# A minibinder against a methyltransferase FkbM domain-containing protein

## The starting design and how it sits

The starting design is a 63-residue minibinder with three helices, and its target is a methyltransferase FkbM domain-containing protein.

Target sequence: MLPESVLQHAPVHVLDVGANPLDDEVPYVDLLDAGLARVTGFEPLPEAMERLRGLAGPHERYLPHAVGDGGRHVLHVCEEQGFSSLLRPDPMRLAHLVDFERLGRVVDEVEIDTVRLDDVPDLGPVDLLKVDVQGSELAVLRSGEHALERVLAVQLEMGFWPLYEGQPTAGELDAQLRSMGLMPLQVVQHRTWPLAPTQWADPWEHDSRQIVESDVLYVRDPAGLAVRDLAVLALVADIGYRHRGLARRCLRLLDECGRGDLEAQYVSRLGRHYG

Starting binder sequence: MSFLKRIYQQRDHDRRDERDAERGLTREERLREERMKRKLNTVDFLHFAMGMPLDEAKRLVLK

A model of the two together, with the target as the first chain:
Amino acid sequence: MLPESVLQHAPVHVLDVGANPLDDEVPYVDLLDAGLARVTGFEPLPEAMERLRGLAGPHERYLPHAVGDGGRHVLHVCEEQGFSSLLRPDPMRLAHLVDFERLGRVVDEVEIDTVRLDDVPDLGPVDLLKVDVQGSELAVLRSGEHALERVLAVQLEMGFWPLYEGQPTAGELDAQLRSMGLMPLQVVQHRTWPLAPTQWADPWEHDSRQIVESDVLYVRDPAGLAVRDLAVLALVADIGYRHRGLARRCLRLLDECGRGDLEAQYVSRLGRHYG
Amino acid sequence: MSFLKRIYQQRDHDRRDERDAERGLTREERLREERMKRKLNTVDFLHFAMGMPLDEAKRLVLK
Repeated sequence: MLPESVLQHAPVHVLDVGANPLDDEVPYVDLLDAGLARVTGFEPLPEAMERLRGLAGPHERYLPHAVGDGGRHVLHVCEEQGFSSLLRPDPMRLAHLVDFERLGRVVDEVEIDTVRLDDVPDLGPVDLLKVDVQGSELAVLRSGEHALERVLAVQLEMGFWPLYEGQPTAGELDAQLRSMGLMPLQVVQHRTWPLAPTQWADPWEHDSRQIVESDVLYVRDPAGLAVRDLAVLALVADIGYRHRGLARRCLRLLDECGRGDLEAQYVSRLGRHYG
Repeated sequence: MSFLKRIYQQRDHDRRDERDAERGLTREERLREERMKRKLNTVDFLHFAMGMPLDEAKRLVLK
């Protein structure tokens, strides 16, 4: 049985860098709805921030910051808003993919100040980090050396085909996350796009597509974690990600700490679901 | 990137709508059904895996 103290005064702290009110599939929605999480989100754009604050519940706080290295940078505003980035789009790399060069054409440049995660007052320890910032993922991770030192899970967007000048490779992001004690667990979503010049009538025809990016979940090895951290990781695994294997592993480790039978009860319930 | 996420999100919604039409469900009915399934799974996890009393888990999740 989990300690009641974990449930009473230490809800899962979620940090959402690049919060997006249009994303109805965030990994923390069920935790948040059950009162098991609190969210600190970052959104620098006024219209998106206004929408987020209008929808925010009592366990959500949204800050009007672009997270980065603390310096002033240029937001490259693109023809398609979904391409806009603090990194300059690379036309040669965009031309590799059907229509991306047009969609990623820079139509305005706006100066924007960034803040480091470690410079955000009263942030506190983070349990689950979600990063979705269109190229600045490495800068976000590096900005939180202290804020992220005890983080248990990180979902981030990893790029495979570069779209922006200086965009971190998937290998660089992987190396950074591993240096923080996190290992890759799961590809949450993989996204591709047609390789130029192929234009099939079925836009989802797979034999013409380039891998572009994935959302990937990294987690801290449950071995050796304290009881509180094992409980939090079990909640994130099962309720957030439906990753029954990680949840089971955390429960086994909790049993070893307290000589309980949490794993057995969980597996018994899973047996009815799996057959 | 938010562009690709939006495109994939729309594809996933379109595919679910097609399956719902084959089952005779509206989008609203399917979403309600899926949300309830997730809530029941959360109740089960809290009760069976985390040791929360069933009535408490239900009150927390199904409010």

The binder meets the target in two main areas. Its N-terminal loop and helix 1 lie along a mixed surface, where binder F3, L4, I7 and Y8 sit among target aromatics such as F83, F100, W193 and W204, with acidic target residues nearby. Helix 2 covers a largely nonpolar patch that includes target L36, A234, L235, I239 and Y266, with charged residues around it. Helix 3 makes only limited contact.

All structures and outcomes here come from comparing computed models of the interface, not from measurement. Each candidate is made from the working design, meaning the best design so far, and is judged against it.

## The face of helix 2 and the N-terminal loop

The predicted effect of M50->K on binding is strongly unfavorable. In the working design, this helix 2 methionine rests against target L2, A231 and A234, all of them nonpolar. The lysine candidate cannot be placed on the target with confidence, so its contacts are unknown. A reasonable inference is that a charged amine is costly to bury where nothing replaces the water around it. M50 stays.

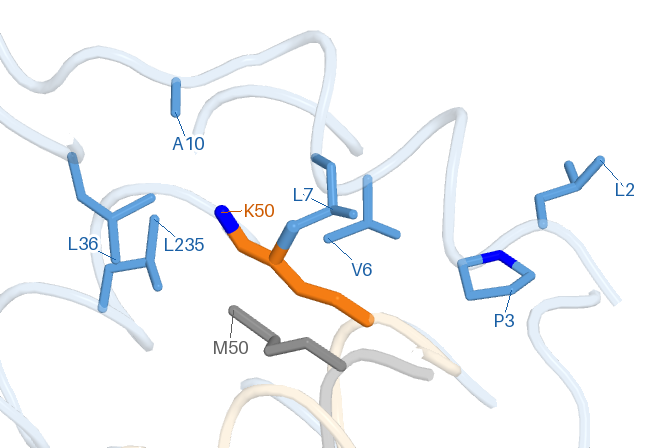
M50->K is shown with the old side chain in gray, the new one in orange and target residues in blue, including L2, L7, L36 and L235. These views use one predicted model apiece and draw its polar contacts as dashes; the text counts only contacts that most of the models share.

The modelled effect of R38->F on binding, judged against the working design, is a large reduction. Binder R38, on helix 2, lies against target D30 and forms a salt bridge with it, while also sitting near the positive charge of target R242. Phenylalanine touches both residues and removes that like-charge pairing, and binder D12 gains a hydrogen bond to target Q189. These changes apparently fall well short of replacing the salt bridge, and the arginine is kept.

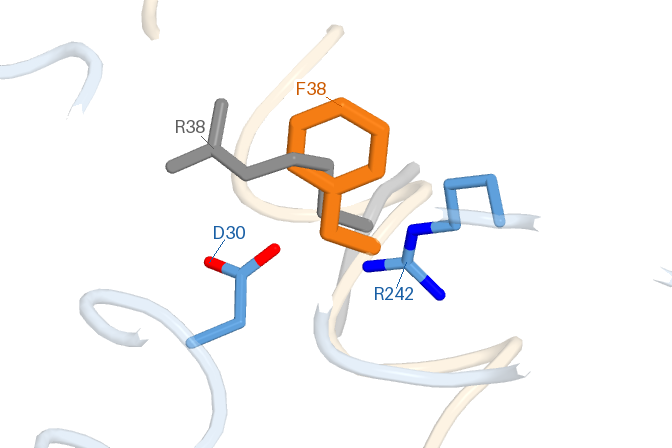
R38->F is shown beside target D30 and R242.

With S2->I, the candidate is predicted to rank alongside the working design. Binder S2, in the N-terminal loop, hydrogen-bonds to target Q134 through both its backbone and its side chain. Isoleucine keeps the backbone bond and trades the hydroxyl's bond for packing against target G82 and Q134, while binder M1 gains packing against target E213. The exchange seems to be an even one, and the substitution is not carried forward.

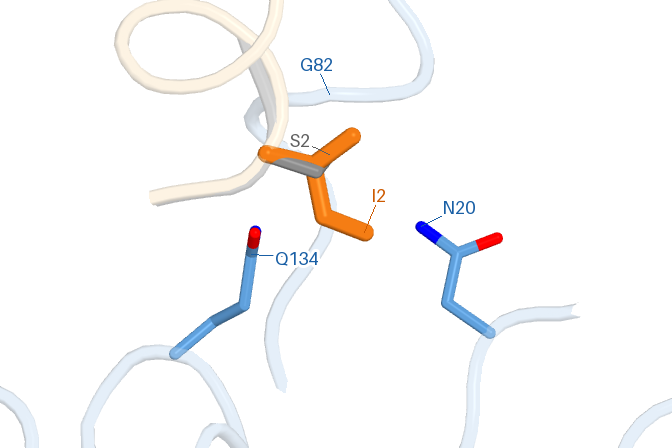
S2->I is shown with target N20, G82 and Q134.

After T42->V, the binder is expected to match the working design in affinity. Threonine and valine are close in shape, and either one rests on target I239 from this helix 2 position, which suggests that the hydroxyl adds little. Elsewhere, binder S2 loses its backbone bond to target Q134, and binder L60 on helix 3 loses contact with target A34 and L36, at no evident cost. T42 remains.

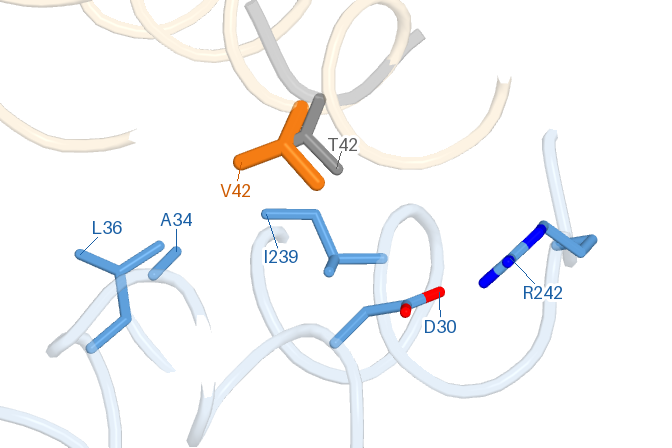
T42->V is shown among target D30, A34, L36, I239 and R242.

## Around the beginning of helix 1

As for R6->K, the modelled binder holds the target about as tightly as the working design does. Binder R6, on helix 1, forms a salt bridge with target E80, and lysine forms it too, so either positive group appears to serve. The backbone bond from binder S2 to target Q134 drops out, as does the close approach of binder E56 to the similarly charged target E4. The working design keeps R6.

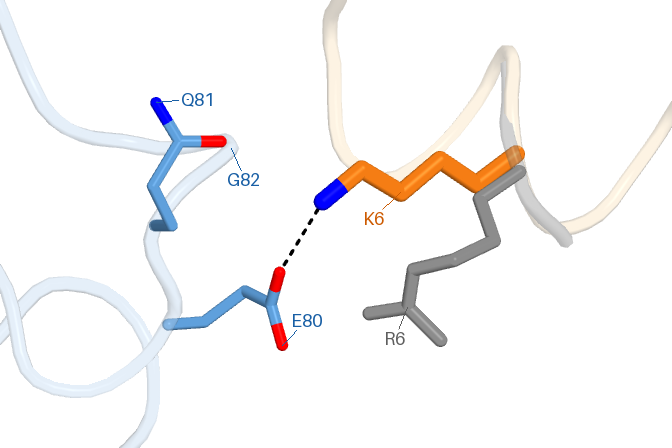
R6->K is shown next to target E80, Q81 and G82.

For K5->Y, the computed call is worse. Binder K5 reaches from helix 1 to the target's strands, forming salt bridges with D132 and D215 despite the nearby positive charges of K130 and R191. Tyrosine preserves the lysine's packing against target R191 and also touches and hydrogen-bonds to target D23, but the salt bridges are gone. A neutral ring is probably a poor replacement for a cation among these carboxylates, and K5 stays.

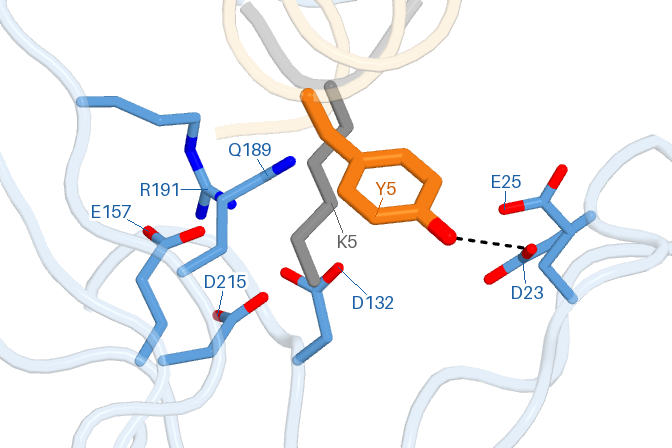
K5->Y is shown with target residues including D23, D132, R191 and D215.

The predicted effect of S2->Q on binding is negligible. Glutamine retains the loop's backbone bond to target Q134 and gives up serine's side-chain bond to it, instead lying against target G82 and Q134 and hydrogen-bonding to target D132. Binder F3 gains a backbone bond with target G82, but binder Q9 loses its bond to target D23 and binder D44 loses its salt bridge with target R269. Gains and losses may cancel, and serine is retained.

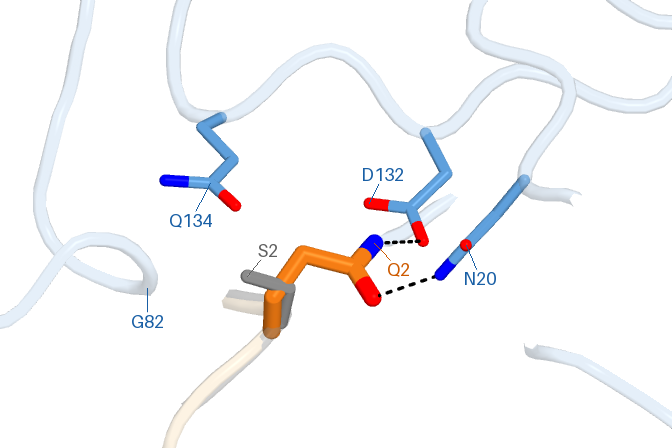
S2->Q is shown with target N20, G82, D132 and Q134.

## Side chains along helices 1 and 2

Judged against the working design, the effect of M50->Q is a reduction in predicted binding. Glutamine gives up the methionine's contacts with target L2, A231 and A234 and leans on target L235 instead. Binder N41 gains a hydrogen bond to target D238, while binder L60 parts from target L36. Glutamine is about as long as methionine, so together with the lysine result this suggests that the site prefers a nonpolar side chain and tolerates a neutral amide better than a positive charge. M50 is kept.

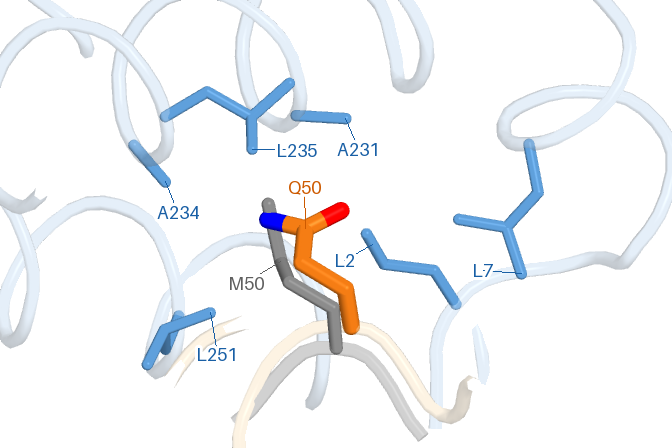
M50->Q is shown among target L2, L7, A231, A234, L235 and L251.

With D12->F, the modelled candidate ranks level with the working design. Binder D12, on helix 1, sits close to target E25, which is also negative. Phenylalanine removes that pairing but finds no lasting contact of its own, so the ring probably has little to offer here. Elsewhere, binder M1 gains packing against target E213, and binder E56 and L60 lose their contacts with target E4 and L36, respectively. The substitution is set aside.

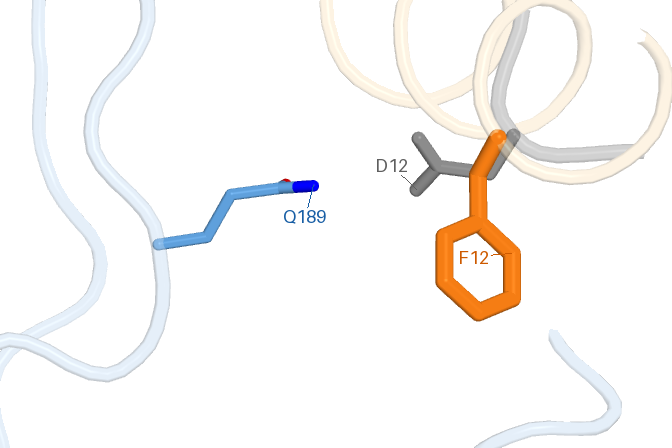
D12->F is shown near target Q189.

After R38->E, the binder is expected to show a large loss in affinity relative to the working design. Reversing the charge turns the helix 2 salt bridge with target D30 into a close meeting of carboxylates. A new hydrogen bond from binder T42 to target R242 does not make up the difference. Since an aromatic and an acidic replacement both fare badly, the likely common cause is the missing positive charge opposite target D30. R38 stays.

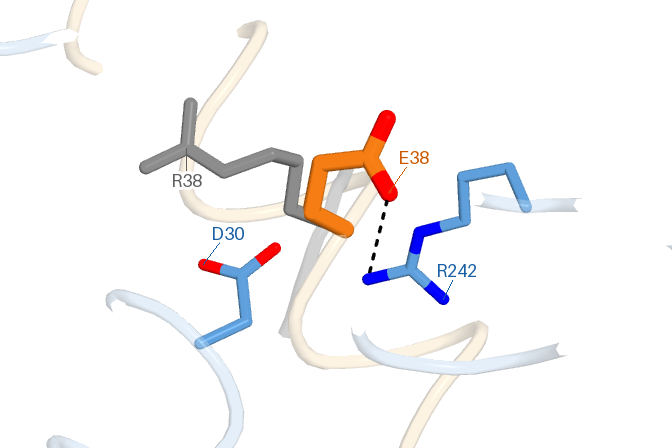
R38->E is shown beside target D30 and R242.

As for A49->G, the binder is predicted to bind the target more tightly. Binder A49, on helix 2, presses its methyl group against target L251 and Y266, whereas glycine only grazes those residues and target L262. Binder S2 also loses its backbone bond to target Q134, and binder L60 loses contact with target A34. These contacts do not explain the gain, and glycine usually costs a helix some stability. One possibility is that removing the methyl group relieves crowding. This candidate becomes the working design, and G49 is carried forward.

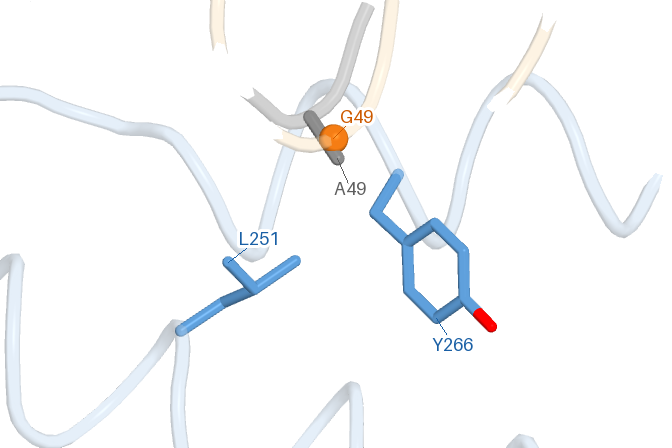
A49->G is shown against target L251 and Y266.

## The acidic surface beside helix 1 and the N-terminus

For K5->E, the computed effect on binding is strongly unfavorable. In the current working design, binder K5 forms salt bridges with target D23, D132 and D215. Glutamate abandons them for a salt bridge with target R191 and a hydrogen bond to target Q189. Binder M1 also shifts from target N20, L22 and D23 to target Q134 and E157. Neutral tyrosine costs something here and a negative charge costs much more, which suggests that the target's acidic groups matter more than its basic ones at this site. The lysine is retained.

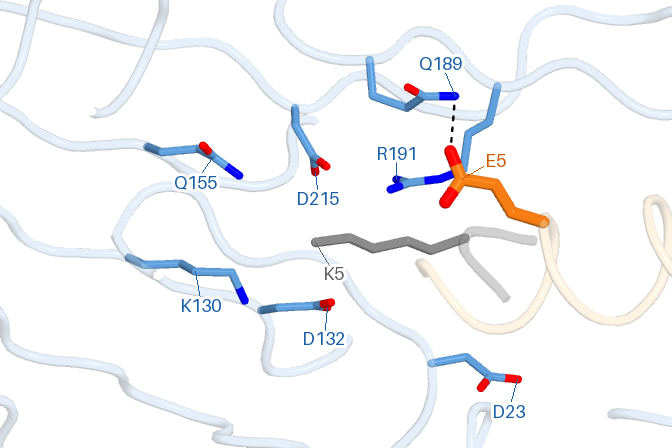
K5->E is shown with target residues including D23, D132, Q189, R191 and D215.

The modelled effect of Q9->R on binding, judged against the working design, is neutral. Binder Q9, on helix 1, hydrogen-bonds to target D23 and lies against target E25. Arginine forms salt bridges along this acidic target loop, with D23, D24 and E25. Meanwhile binder M1 loses contact with target L22, and binder D12 no longer sits close to target E25. The charges are well matched, but salt bridges on a loop may do little more than repay the cost of displacing water. Q9 remains.

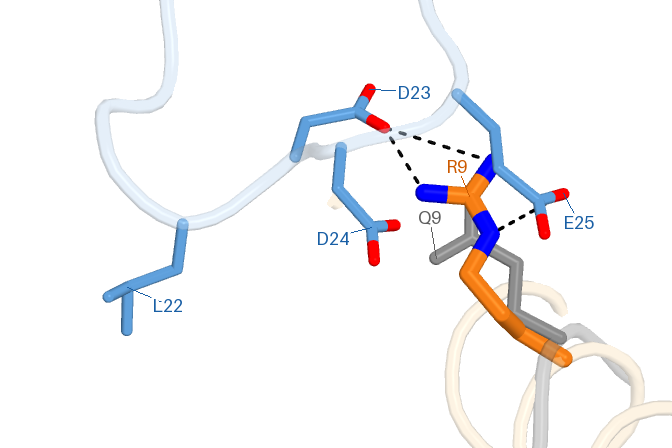
Q9->R is shown along target L22, D23, D24 and E25.

With M1->Y, the candidate is predicted to rank about even with the working design. The binder's first residue rests against target N20, L22 and D23 as either methionine or tyrosine, and the tyrosine candidate adds a backbone hydrogen bond to target D132. A chain end can often adjust to its surroundings, which may be why two quite different large side chains serve equally well. Methionine is kept.

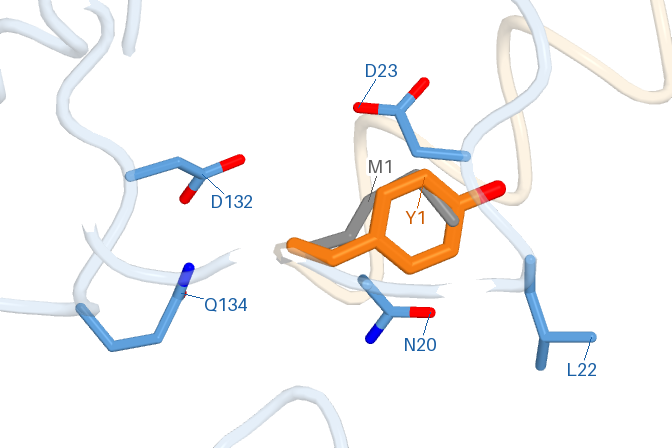
M1->Y is shown with target N20, L22, D23, D132 and Q134.

## Polar edges and nonpolar packing along the helices

After N41->Y, the expected affinity is on a par with that of the working design. Binder N41, on helix 2, makes only glancing contact with target R242 and H273. Tyrosine is much larger, yet it merely brushes target R242. The extra bulk appears to find no useful partner, and the substitution is not taken up.

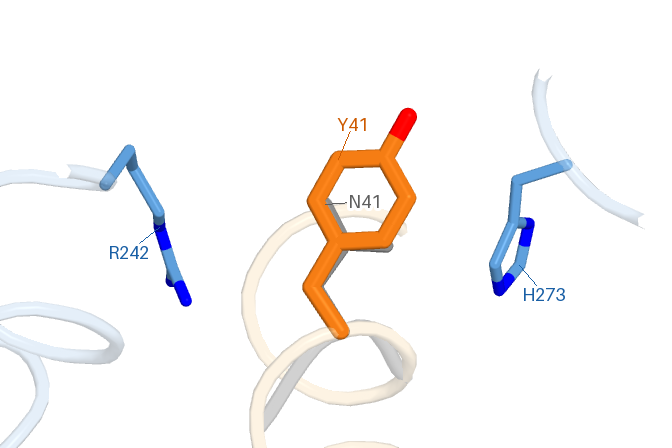
N41->Y is shown near target R242 and H273.

As for D12->S, the binder is predicted to hold the target much as the working design does. Serine takes away the helix 1 negative charge next to target E25 and is left in only faint contact with that residue. Neither a small polar side chain nor the earlier large aromatic one changes the outcome, so any repulsion from the aspartate is probably mild. D12 stays.

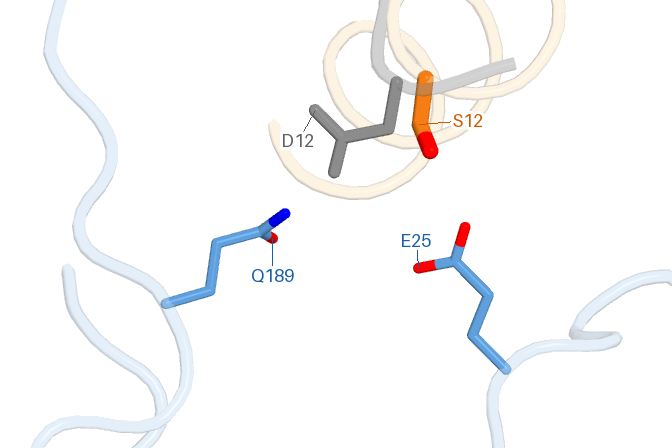
D12->S is shown near target E25 and Q189.

For N41->H, the computed call is better. Where asparagine only skims the target, histidine reaches from helix 2 to hydrogen-bond with target D238 and lie against target R242. The compact imidazole ring offers both a hydrogen-bond donor and a flat face, which may suit this acidic and basic pair. Tyrosine brings no gain at the same position, so the fit of the polar group probably matters more than having a ring. H41 joins G49 in the working design.

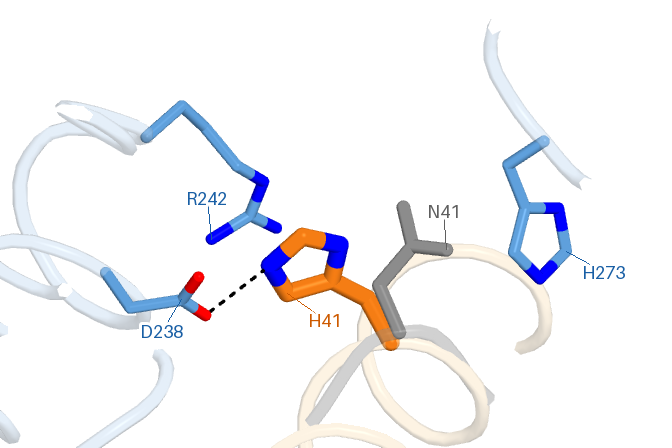
N41->H is shown with target D238, R242 and H273.

The predicted effect of L46->I on binding is unfavorable. Leucine and isoleucine both contact target L36 from helix 2, and the differences appear elsewhere. Binder F45 loses contact with target A247, binder F48 loses a backbone hydrogen bond with target Y266, and binder R16 loses its salt bridge with target E25, although binder M50 gains contact with target L7. Isoleucine branches closer to the backbone and may alter how the helix sits on the target. L46 is retained.

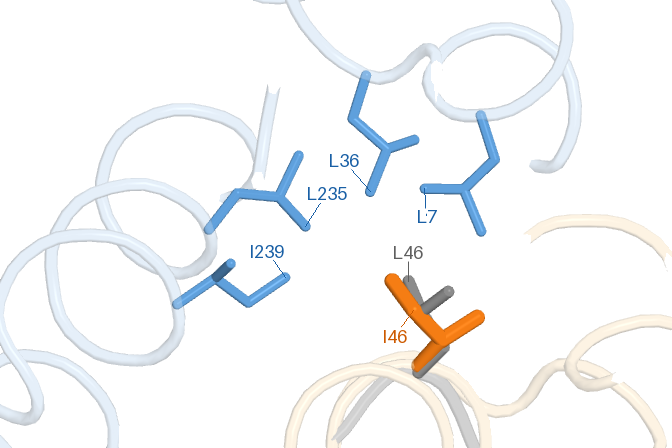
L46->I is shown among target L7, L36, L235 and I239.

## The whole interface

The best design overall carries N41->H + A49->G. It ranks far above the starting design in predicted binding, and its interface is modelled with confidence.

Final binder sequence: MSFLKRIYQQRDHDRRDERDAERGLTREERLREERMKRKLHTVDFLHFGMGMPLDEAKRLVLK

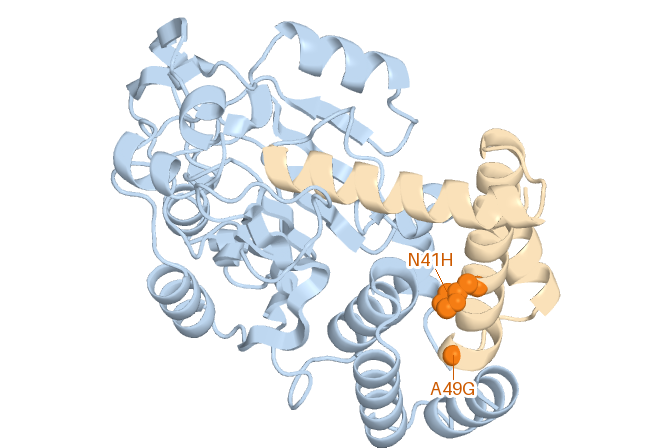
The whole final complex is shown with the target in pale blue, the binder in pale orange and the positions changed by N41->H + A49->G as orange spheres.

## What this target wants from a binder

The predictions favor positive charge at two binder positions: lysine at 5, facing target D23, D132 and D215, and arginine at 38, facing target D30. Aromatic and acidic replacements lower predicted binding at both and are best avoided.

On helix 2, the predictions favor a nonpolar methionine at 50 over glutamine and especially lysine, and leucine at 46 over isoleucine. They also favor glycine over alanine at 49, opposite target L251 and Y266, and histidine at 41, where it can hydrogen-bond to target D238 while lying against target R242.

Binder F3, L4, I7 and Y8 on helix 1, and F45 and F48 on helix 2, supply much of the modelled nonpolar packing. No candidate varies them, so the case for keeping them hydrophobic or aromatic rests on their contacts alone. Binder positions 1, 2, 6, 9, 12 and 42 accept the substitutions tried without a clear change, although those at 6 and 42 are conservative, and added contacts at 1, 2 or 9 bring no predicted gain. Overall, the predictions favor a binder that keeps its cations at 5 and 38, offers a well-placed hydrogen-bonding group at 41, and keeps polar or charged side chains away from the target's nonpolar patch opposite position 50.